Editing a nanobody against ribosome maturation factor RimP

The target is RimP from Thermoproteaceae: MLLGLCLTRSILDYRPVAFLKSWGPYAKLTAVSGRSMYVRVLEGPCVGVSREVALSLYPYYGWGRMEIEAEFGVEPANPPKAVRAVMRVPFGISEAVVRRQLEGFPLYEGSVALEYLEHVEFGEVVHVEPHPGAVLVHETRLRLVEIPVEDDAVVFRIG

The starting nanobody, numbered sequentially along the chain like the target: QVQLVESGGGLVQAGGSLRLSCAASGFTYRVWRMEWYRQAPGKEREGVALVERSGHGTRYADSVKGRFTISRDNAKNTVYLQMNSLKPEDTAVYYCNVDVFITATYVEYYWGQGTQVTVSA

This is the structural model for those sequences.
């Protein structure tokens, strides 16, 4: 299946999401290289993949917001429920804040954007059990480790 | 008003090195991801390298792995591309690109004007 970017210009651009009309609540996407990932399937403004999915499966494509398409294998999936996850988050971000935004999404290690107090804060998924791609659910044991606020965030809050 | 200014391009012999800089100014919100792209004459623009806000989330095109290093200085809102062991195939206009959260629900993508890198045989 040929798919391009479907940019929402929102935090969803950085989630493991495919905007498809079917394939269930979750799908497995496979690149021609054999790289694959679990994604949450949502309705969106178009048919395509988030920027995060595109860069994860096709990091060498020129995804510079141009109308570029790539070949994806698409199949329904039932990713495992995460048993445990560890995240680093900025001071003040609670487990409830994280869960409101990330429950129902597959978790992958690396940077994560979180909405907090009408701003975006940046955290990190450090560890996911049984493995990356497991979905954050209510039963997941979520451990948060605090990190300092990033310096350049202060510069951009004026105006 | 958002501005991106690339610098550090130029002419270099094959095997040489260059360091590109891209300084971002005028941003009123958080910068998420900073990236370098390049476009050779008659070719499509391609991704070269990206760095996430933490500095640990780096990715490279296969053609530049081991030769190029991306880094960022969050205090200066500046991204760098250290290019070593340059080849004639690296000749292109290099562009920086940044992802900016204007609000929690609105992301903008900004491009610099580009800087020319020419690698002679």
């Amino acid at each position: 299946m040929l798919l391009g970017l479907c940019l929402t210009r929102s935090i969803l651009d950085y989630r493991p999401v495919a905007f498809l009309k079917s394939w269930g609540p979750y799908a497995k996407l496979t690149a021609v290289s054999g790289r694959s990932m679990y994604v949450r399937v949502l309705e969106g403004p178009c048919v395509g993949v988030s920027r995060e999915v595109a860069l994860s499966l096709y990091p060498y494509y020129g995804w510079g917001r141009m109308e570029i398409e790539a070949e994806f294998g698409v199949e329904p999936a039932n990713p495992p429920k995460a048993v445990r996850a560890v995240m680093r988050v900025p001071f003040g971000i609670s487990e409830a804040v994280v869960r409101r935004q990330l429950e129902g999404f597959p978790l992958y290690e690396g940077s994560v954007a979180l909405e907090y107090l009408e701003h975006v804060e940046f955290g990190e998924v450090v560890h996911v059990e049984p493995h990356p791609g497991a979905v954050l659910v209510h039963e997941t044991r979520l451990r948060l480790v605090e990190i300092p606020v990033e310096d350049d965030a202060v510069v951009f809050r004026i105006g | 008003q958002v501005q991106l200014v690339e610098s550090g391009g130029g002419l270099v012999q094959a095997g040489g090195s260059l360091r590109l800089s891209c300084a971002a100014s005028g941003f009123t919100y958080r910068v998420w991801r900073m990236e370098w792209y390049r476009q050779a004459p008659g070719k499509e623009r391609e991704g070269v390298a990206l760095v996430e806000r933490s500095g640990h989330g780096t990715r490279y095109a296969d053609s530049v792995k081991g030769r190029f290093t991306i880094s960022r200085d969050n205090a200066k809102n500046t991204v760098y591309l250290q290019m070593n062991s340059l080849k004639p195939e690296d000749t292109a206009v290099y562009y920086c690109n940044v992802d900016v959260f204007i609000t929690a629900t609105y992301v903008e993508y900004y491009w610099g004007q580009g800087t020319q890198v020419t690698v002679s045989a």

Every structure and binding effect described here is predicted by computation, not measured.

Round 1 makes Y109F in the starting design, the current lead. In CDR3, binder Tyr109 hydrogen-bonds to target Asp13 and Tyr14 and rests against Arg51 and Arg65. Does binding go up, go down or stay flat?

Prediction: Down. No reliable bound arrangement emerges, and the edit is dropped. Phenylalanine lacks only the hydroxyl, so its hydrogen bonds probably matter.

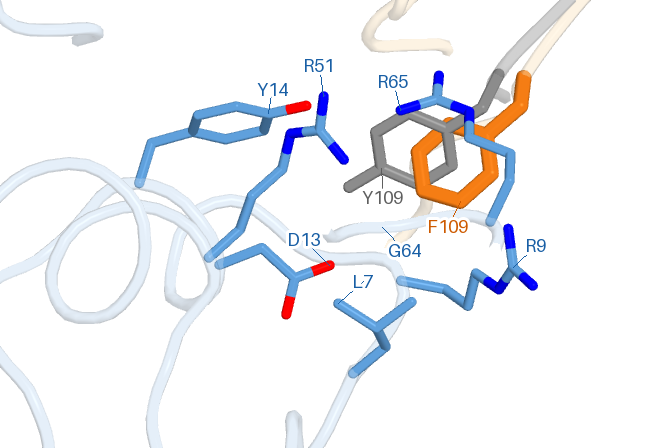
Y109F near target Asp13, Tyr14 and Arg51, with the old side chain gray, the new one orange and target residues blue. In every panel, a dashed line is a polar contact in that particular model; only those that persist from model to model count as bonds in the text.

Round 2 tries Y29T in CDR1, where binder Tyr29 only grazes target Phe156. Does the variant show enhanced affinity over the current lead?

Prediction: No, comparable. Thr29 just brushes target Ala153, suggesting a peripheral position. The edit is not kept.

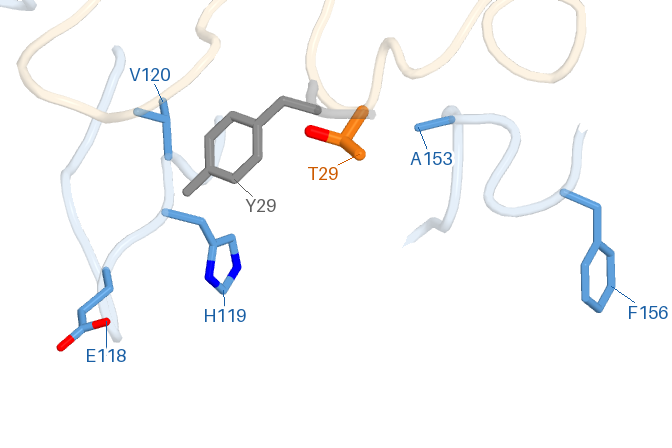
Y29T with target Ala153 and Phe156.

Round 3 makes F27L in CDR1, where binder Phe27 lies against target Phe156. Does this damage binding?

Prediction: It doesn't; binding is stable. Leu27 has no lasting target contact, so the aromatic pairing looks dispensable. The current lead stands.

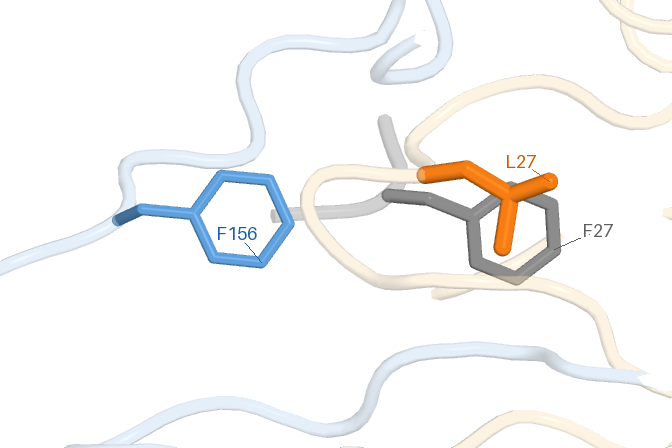
F27L with target Phe156.

Round 4 tests F101Y in CDR3. Binder Phe101 sits among target Ile11, Tyr14, Ala113, Val120 and Phe122. Would the edit hurt how the binder sticks?

Prediction: Yes, it is expected to hurt. The variant cannot be placed confidently and is discarded. This largely nonpolar pocket may tolerate neither the polarity nor the extra length of a hydroxyl.

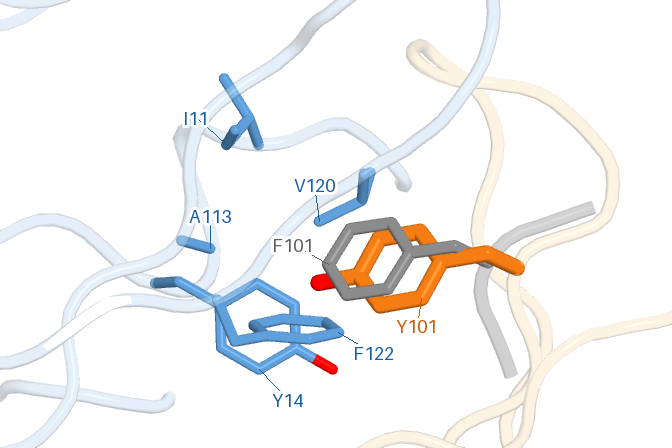
F101Y with target Ile11, Tyr14, Ala113, Val120 and Phe122.

Round 5 brings R53K to CDR2. Binder Arg53 leans on target Phe122 and forms salt bridges with Glu150 and Asp152. Up, down or flat: how does binding respond?

Prediction: Flat. Lys53 still meets target Phe122 but loses the salt bridges, which suggests they add little. The edit is set aside.

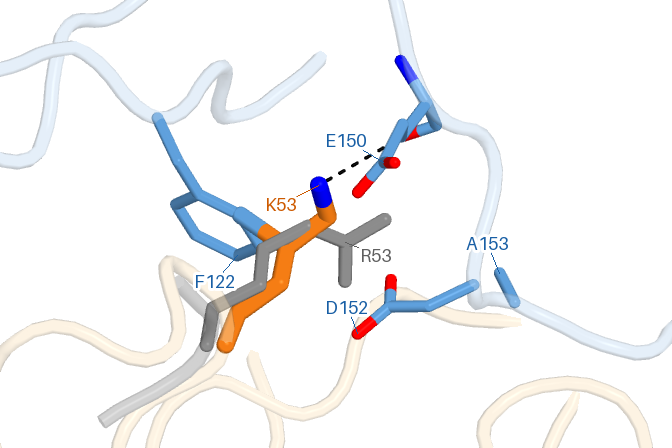
R53K with target Phe122, Glu150 and Asp152.

Round 6 makes E52D in CDR2. Binder Glu52 touches and hydrogen-bonds to target Ser111, including its backbone, and lies near the like charge of the target's own Glu52. Is affinity enhanced?

Prediction: No, comparable. The binder shifts, and Asp52 keeps a hydrogen bond to target Ser111 while losing both the backbone bond and the like-charge contact. These changes may offset each other. The current lead stays.

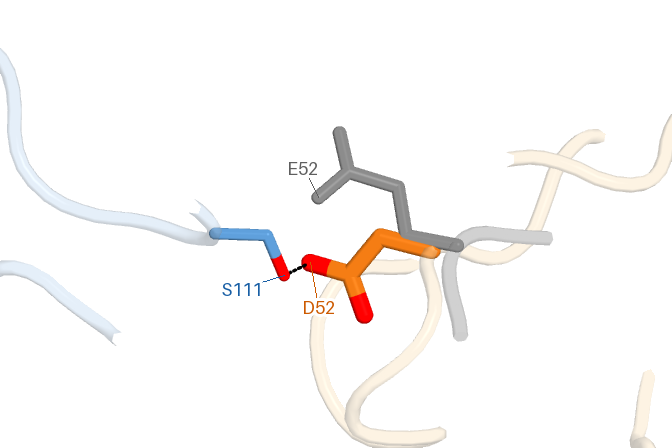
E52D with target Ser111.

Round 7 tries F27G, removing the CDR1 side chain that rests on target Phe156. Is binding damaged?

Prediction: It isn't; binding holds steady. Gly27 only skims target Val154 and Phe156, again implying that this ring is optional. The edit is not adopted.

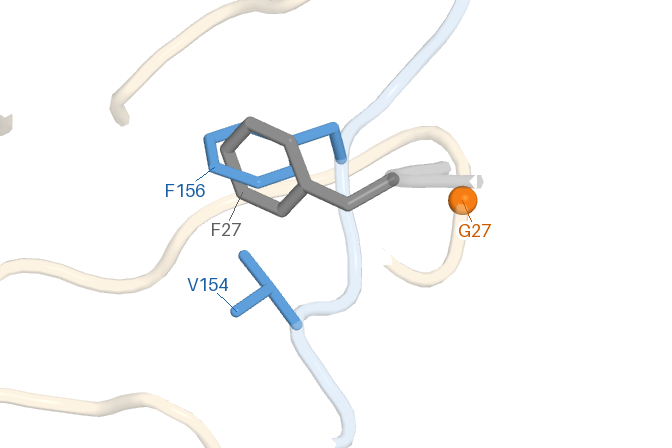
F27G with target Val154 and Phe156.

Round 8 tests V107P in CDR3. Binder Val107 shares a backbone hydrogen bond with target Arg9 and nestles against Arg9, Ser10 and Tyr14. Would this hurt the binder's hold?

Prediction: Yes, it should hurt. No dependable complex is modelled, and valine stays. Proline has no amide hydrogen and restricts the backbone, so it plausibly disrupts the pairing with target Arg9.

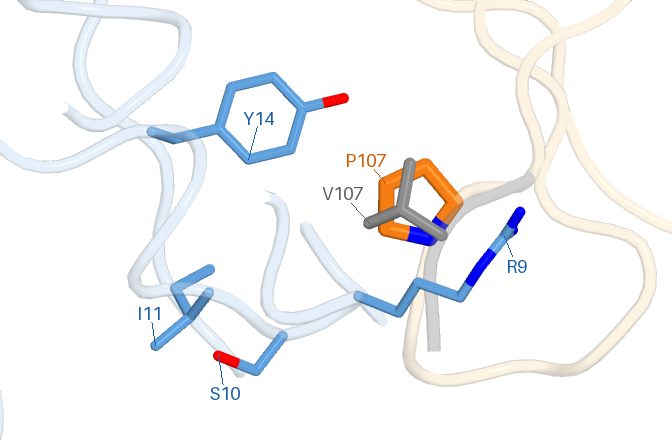
V107P with target Arg9, Ser10 and Tyr14.

Round 9 makes R53W, replacing the CDR2 arginine that contacts target Phe122, Glu150 and Asp152. Does binding go up, go down or stay flat?

Prediction: Up, by a large margin, and this becomes the current lead. Trp53 lies against target Phe122, Gly123 and Ile147 and hydrogen-bonds to Ser111 and the Gly123 backbone. The indole probably suits this patch by combining a broad nonpolar face with a hydrogen-bond donor. Binder Ala104 and Tyr106 also gain backbone bonds to target Ile11 and Arg9, respectively.

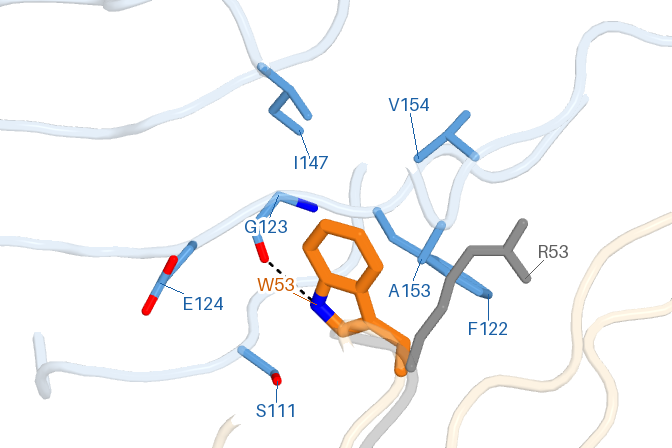
R53W with target Ser111, Phe122, Gly123 and Ile147.

Round 10 tries V107S on the CDR3 valine that adjoins target Arg9, Ser10 and Tyr14. Does the variant show enhanced affinity over the current lead?

Prediction: No, greatly diminished, so it is dropped. Ser107 keeps the backbone bond and adds a hydrogen bond to target Tyr14, but no longer fits against Arg9 and Ser10. A new polar contact apparently cannot replace valine's nonpolar bulk.

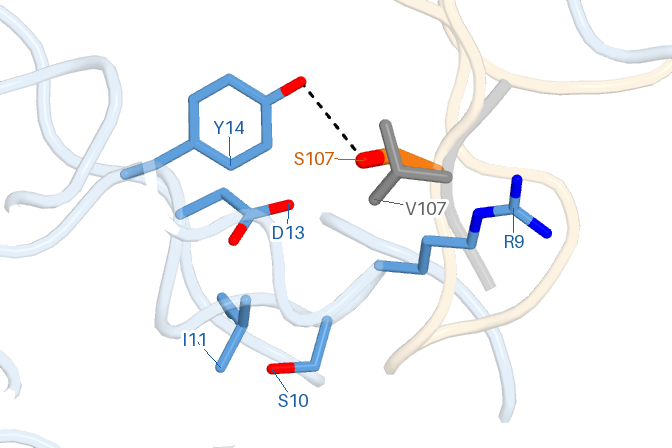
V107S with target Arg9, Ser10 and Tyr14.

Round 11 makes E52H in CDR2, where binder Glu52 hydrogen-bonds to target Ser111. Does this damage binding?

Prediction: It does; binding suffers badly. His52 touches target Ser111 without bonding to it, and binder Trp53 loses its hydrogen bonds to target Ser111 and Gly123. The ring likely disturbs this shared network. Glutamate is retained.

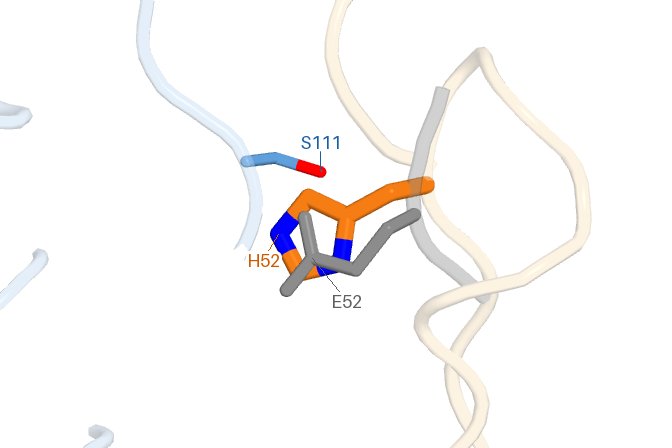
E52H with target Ser111.

Round 12 tests W53T in CDR2. Binder Trp53 covers target Phe122, Gly123 and Ile147 and hydrogen-bonds to Ser111 and Gly123. Would the edit hurt how the binder sticks?

Prediction: Yes, it is expected to hurt. Thr53 keeps only the contact with target Phe122, presumably being too small to span the patch. Tryptophan stays.

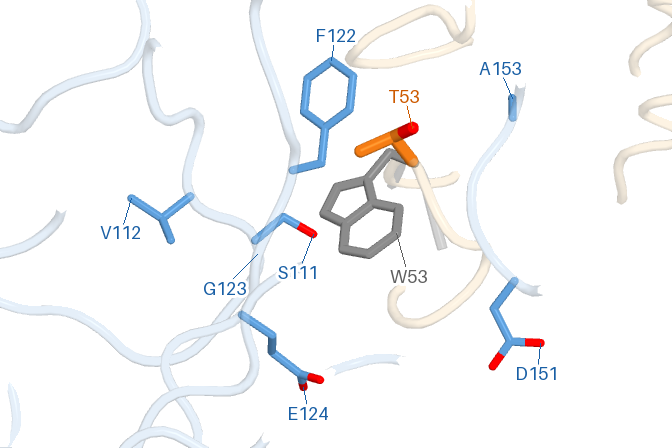
W53T with target Ser111, Phe122 and Gly123.

Round 13 brings D99I to CDR3. Binder Asp99 touches and hydrogen-bonds to target Tyr14 and forms a salt bridge with Arg51. Up, down or flat: how does binding respond?

Prediction: Up, and the edit joins R53W in the current lead. Ile99 gives up the polar bonds and simply rests on target Tyr14, which binder Arg33 now touches again. Burying aspartate may have cost more than its bonds repaid, especially as binder Glu35 also pairs with target Arg51.

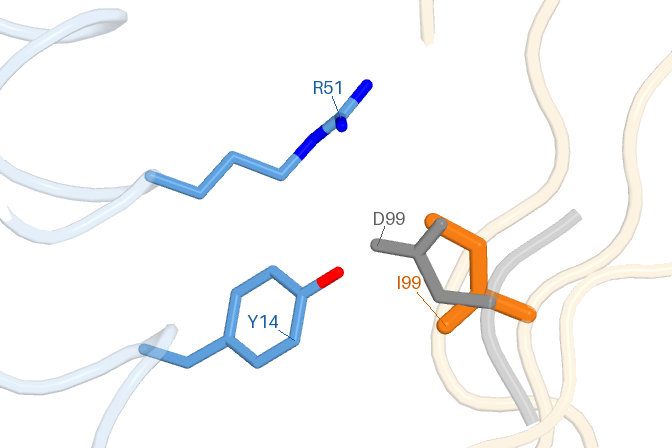
D99I with target Tyr14 and Arg51.

Round 14 makes F101M, changing the CDR3 ring that sits among target Ile11, Tyr14, Ala113, Val120 and Phe122. Is affinity enhanced over the current lead?

Prediction: Yes, enhanced, and the edit is carried forward. Met101 touches the same residues, so its contacts alone do not explain the gain, though a flexible chain may fit better. In the framework, binder Arg45 and Gly47 gain backbone bonds to target Gly62 and Tyr60, respectively.

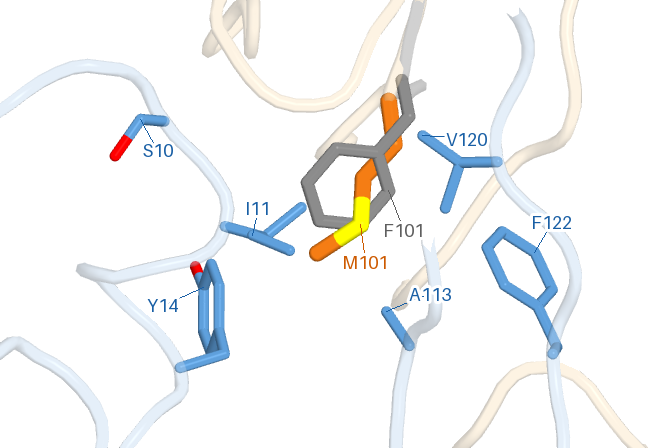
F101M with target Ile11, Tyr14, Ala113, Val120 and Phe122.

Round 15 tries V107T in CDR3. Binder Val107 now lies against target Arg9 and Ser10, still bonded to the Arg9 backbone. Is binding damaged?

Prediction: It is; binding suffers severely, and the edit is rejected. Thr107 holds on to target Arg9 but loses Ser10, and the framework's backbone bonds to target Tyr60 and Gly62 disappear. Threonine is close to valine in shape, so its polarity is the likely cause.

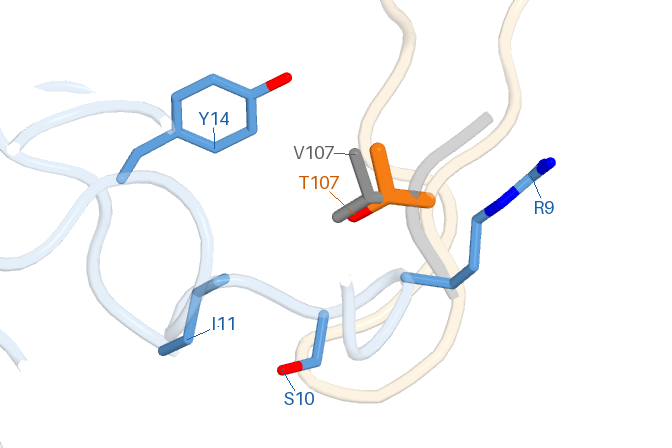
V107T with target Arg9 and Ser10.

Round 16 tests E46S in the framework, where binder Glu46 lightly brushes target Tyr60, Tyr61 and Gly62. Would this hurt the binder's hold?

Prediction: No, likely no real effect. Ser46 grazes the same residues, so neither side chain seems to contribute much. The current lead is unchanged.

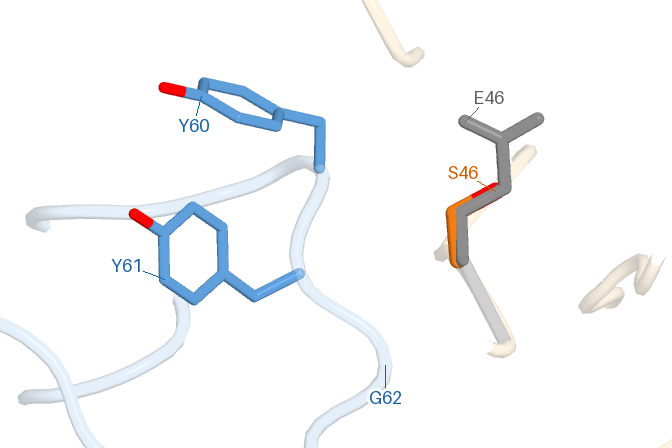
E46S with target Tyr60, Tyr61 and Gly62.

Round 17 makes Y106S in CDR3, where binder Tyr106 shares a backbone hydrogen bond with target Arg9. Does binding go up, go down or stay flat?

Prediction: Flat. Ser106 scarcely reaches target Arg9, and binder Glu108 loses its salt bridge to that residue, so both interactions appear expendable. The edit is not kept.

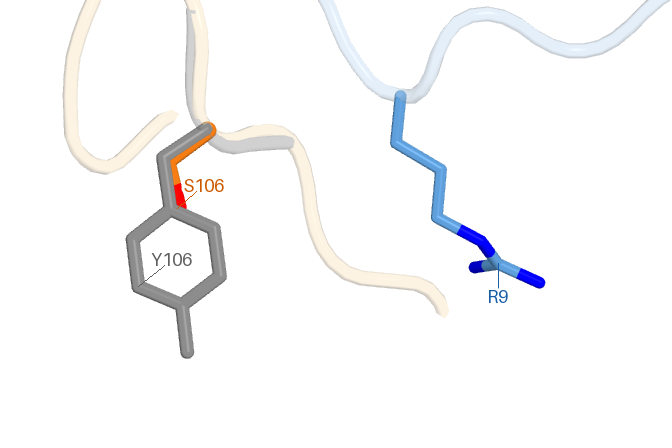
Y106S with target Arg9.

Round 18 tries S54N in CDR2, where binder Ser54 has no consistent target contact. Does the variant show enhanced affinity?

Prediction: No, comparable. Asn54 makes only glancing contact with target Glu124, probably too little to matter. Serine stays.

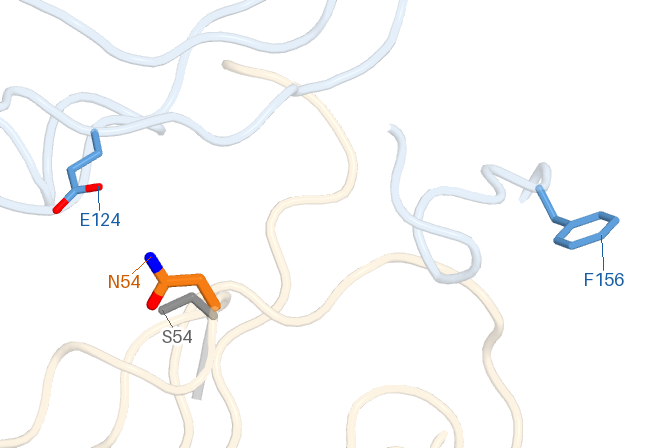
S54N with target Glu124 and Phe156.

The best design carries R53W, D99I and F101M, has a confidently modelled interface, and is predicted to bind far better than the start: QVQLVESGGGLVQAGGSLRLSCAASGFTYRVWRMEWYRQAPGKEREGVALVEWSGHGTRYADSVKGRFTISRDNAKNTVYLQMNSLKPEDTAVYYCNVIVMITATYVEYYWGQGTQVTVSA

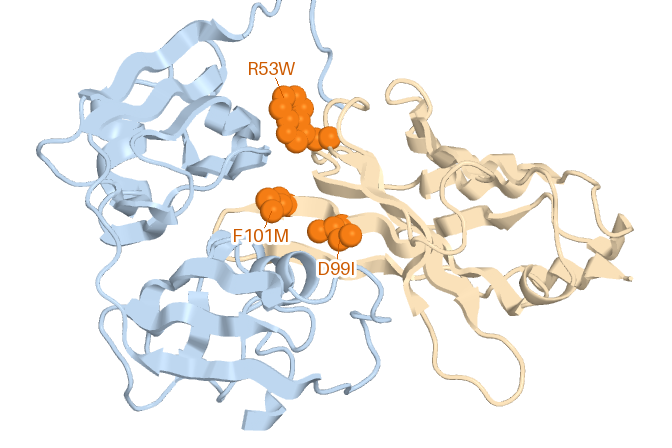
The final complex, with the target pale blue, the binder pale orange and the side chains changed by R53W, D99I and F101M as orange spheres.

Against this target, the predictions favor well-fitted nonpolar side chains supported by particular hydrogen bonds. They prefer tryptophan at binder position 53, against target Phe122, Gly123 and Ile147; isoleucine at 99, on target Tyr14; and methionine at 101, in the neighboring nonpolar pocket. They also favor keeping valine at 107 beside target Arg9 and Ser10, tyrosine at 109 to bond with target Asp13 and Tyr14, and an acidic residue at 52 to bond with target Ser111.

The predictions argue against a hydroxyl at binder position 101 or 107, proline at 107, histidine at 52, threonine in place of Trp53, and removing the Tyr109 hydroxyl. The original salt bridges at 53 and 99 appear worth trading for nonpolar contact, while the edits tried at 27, 29, 46, 54 and 106 make little predicted difference.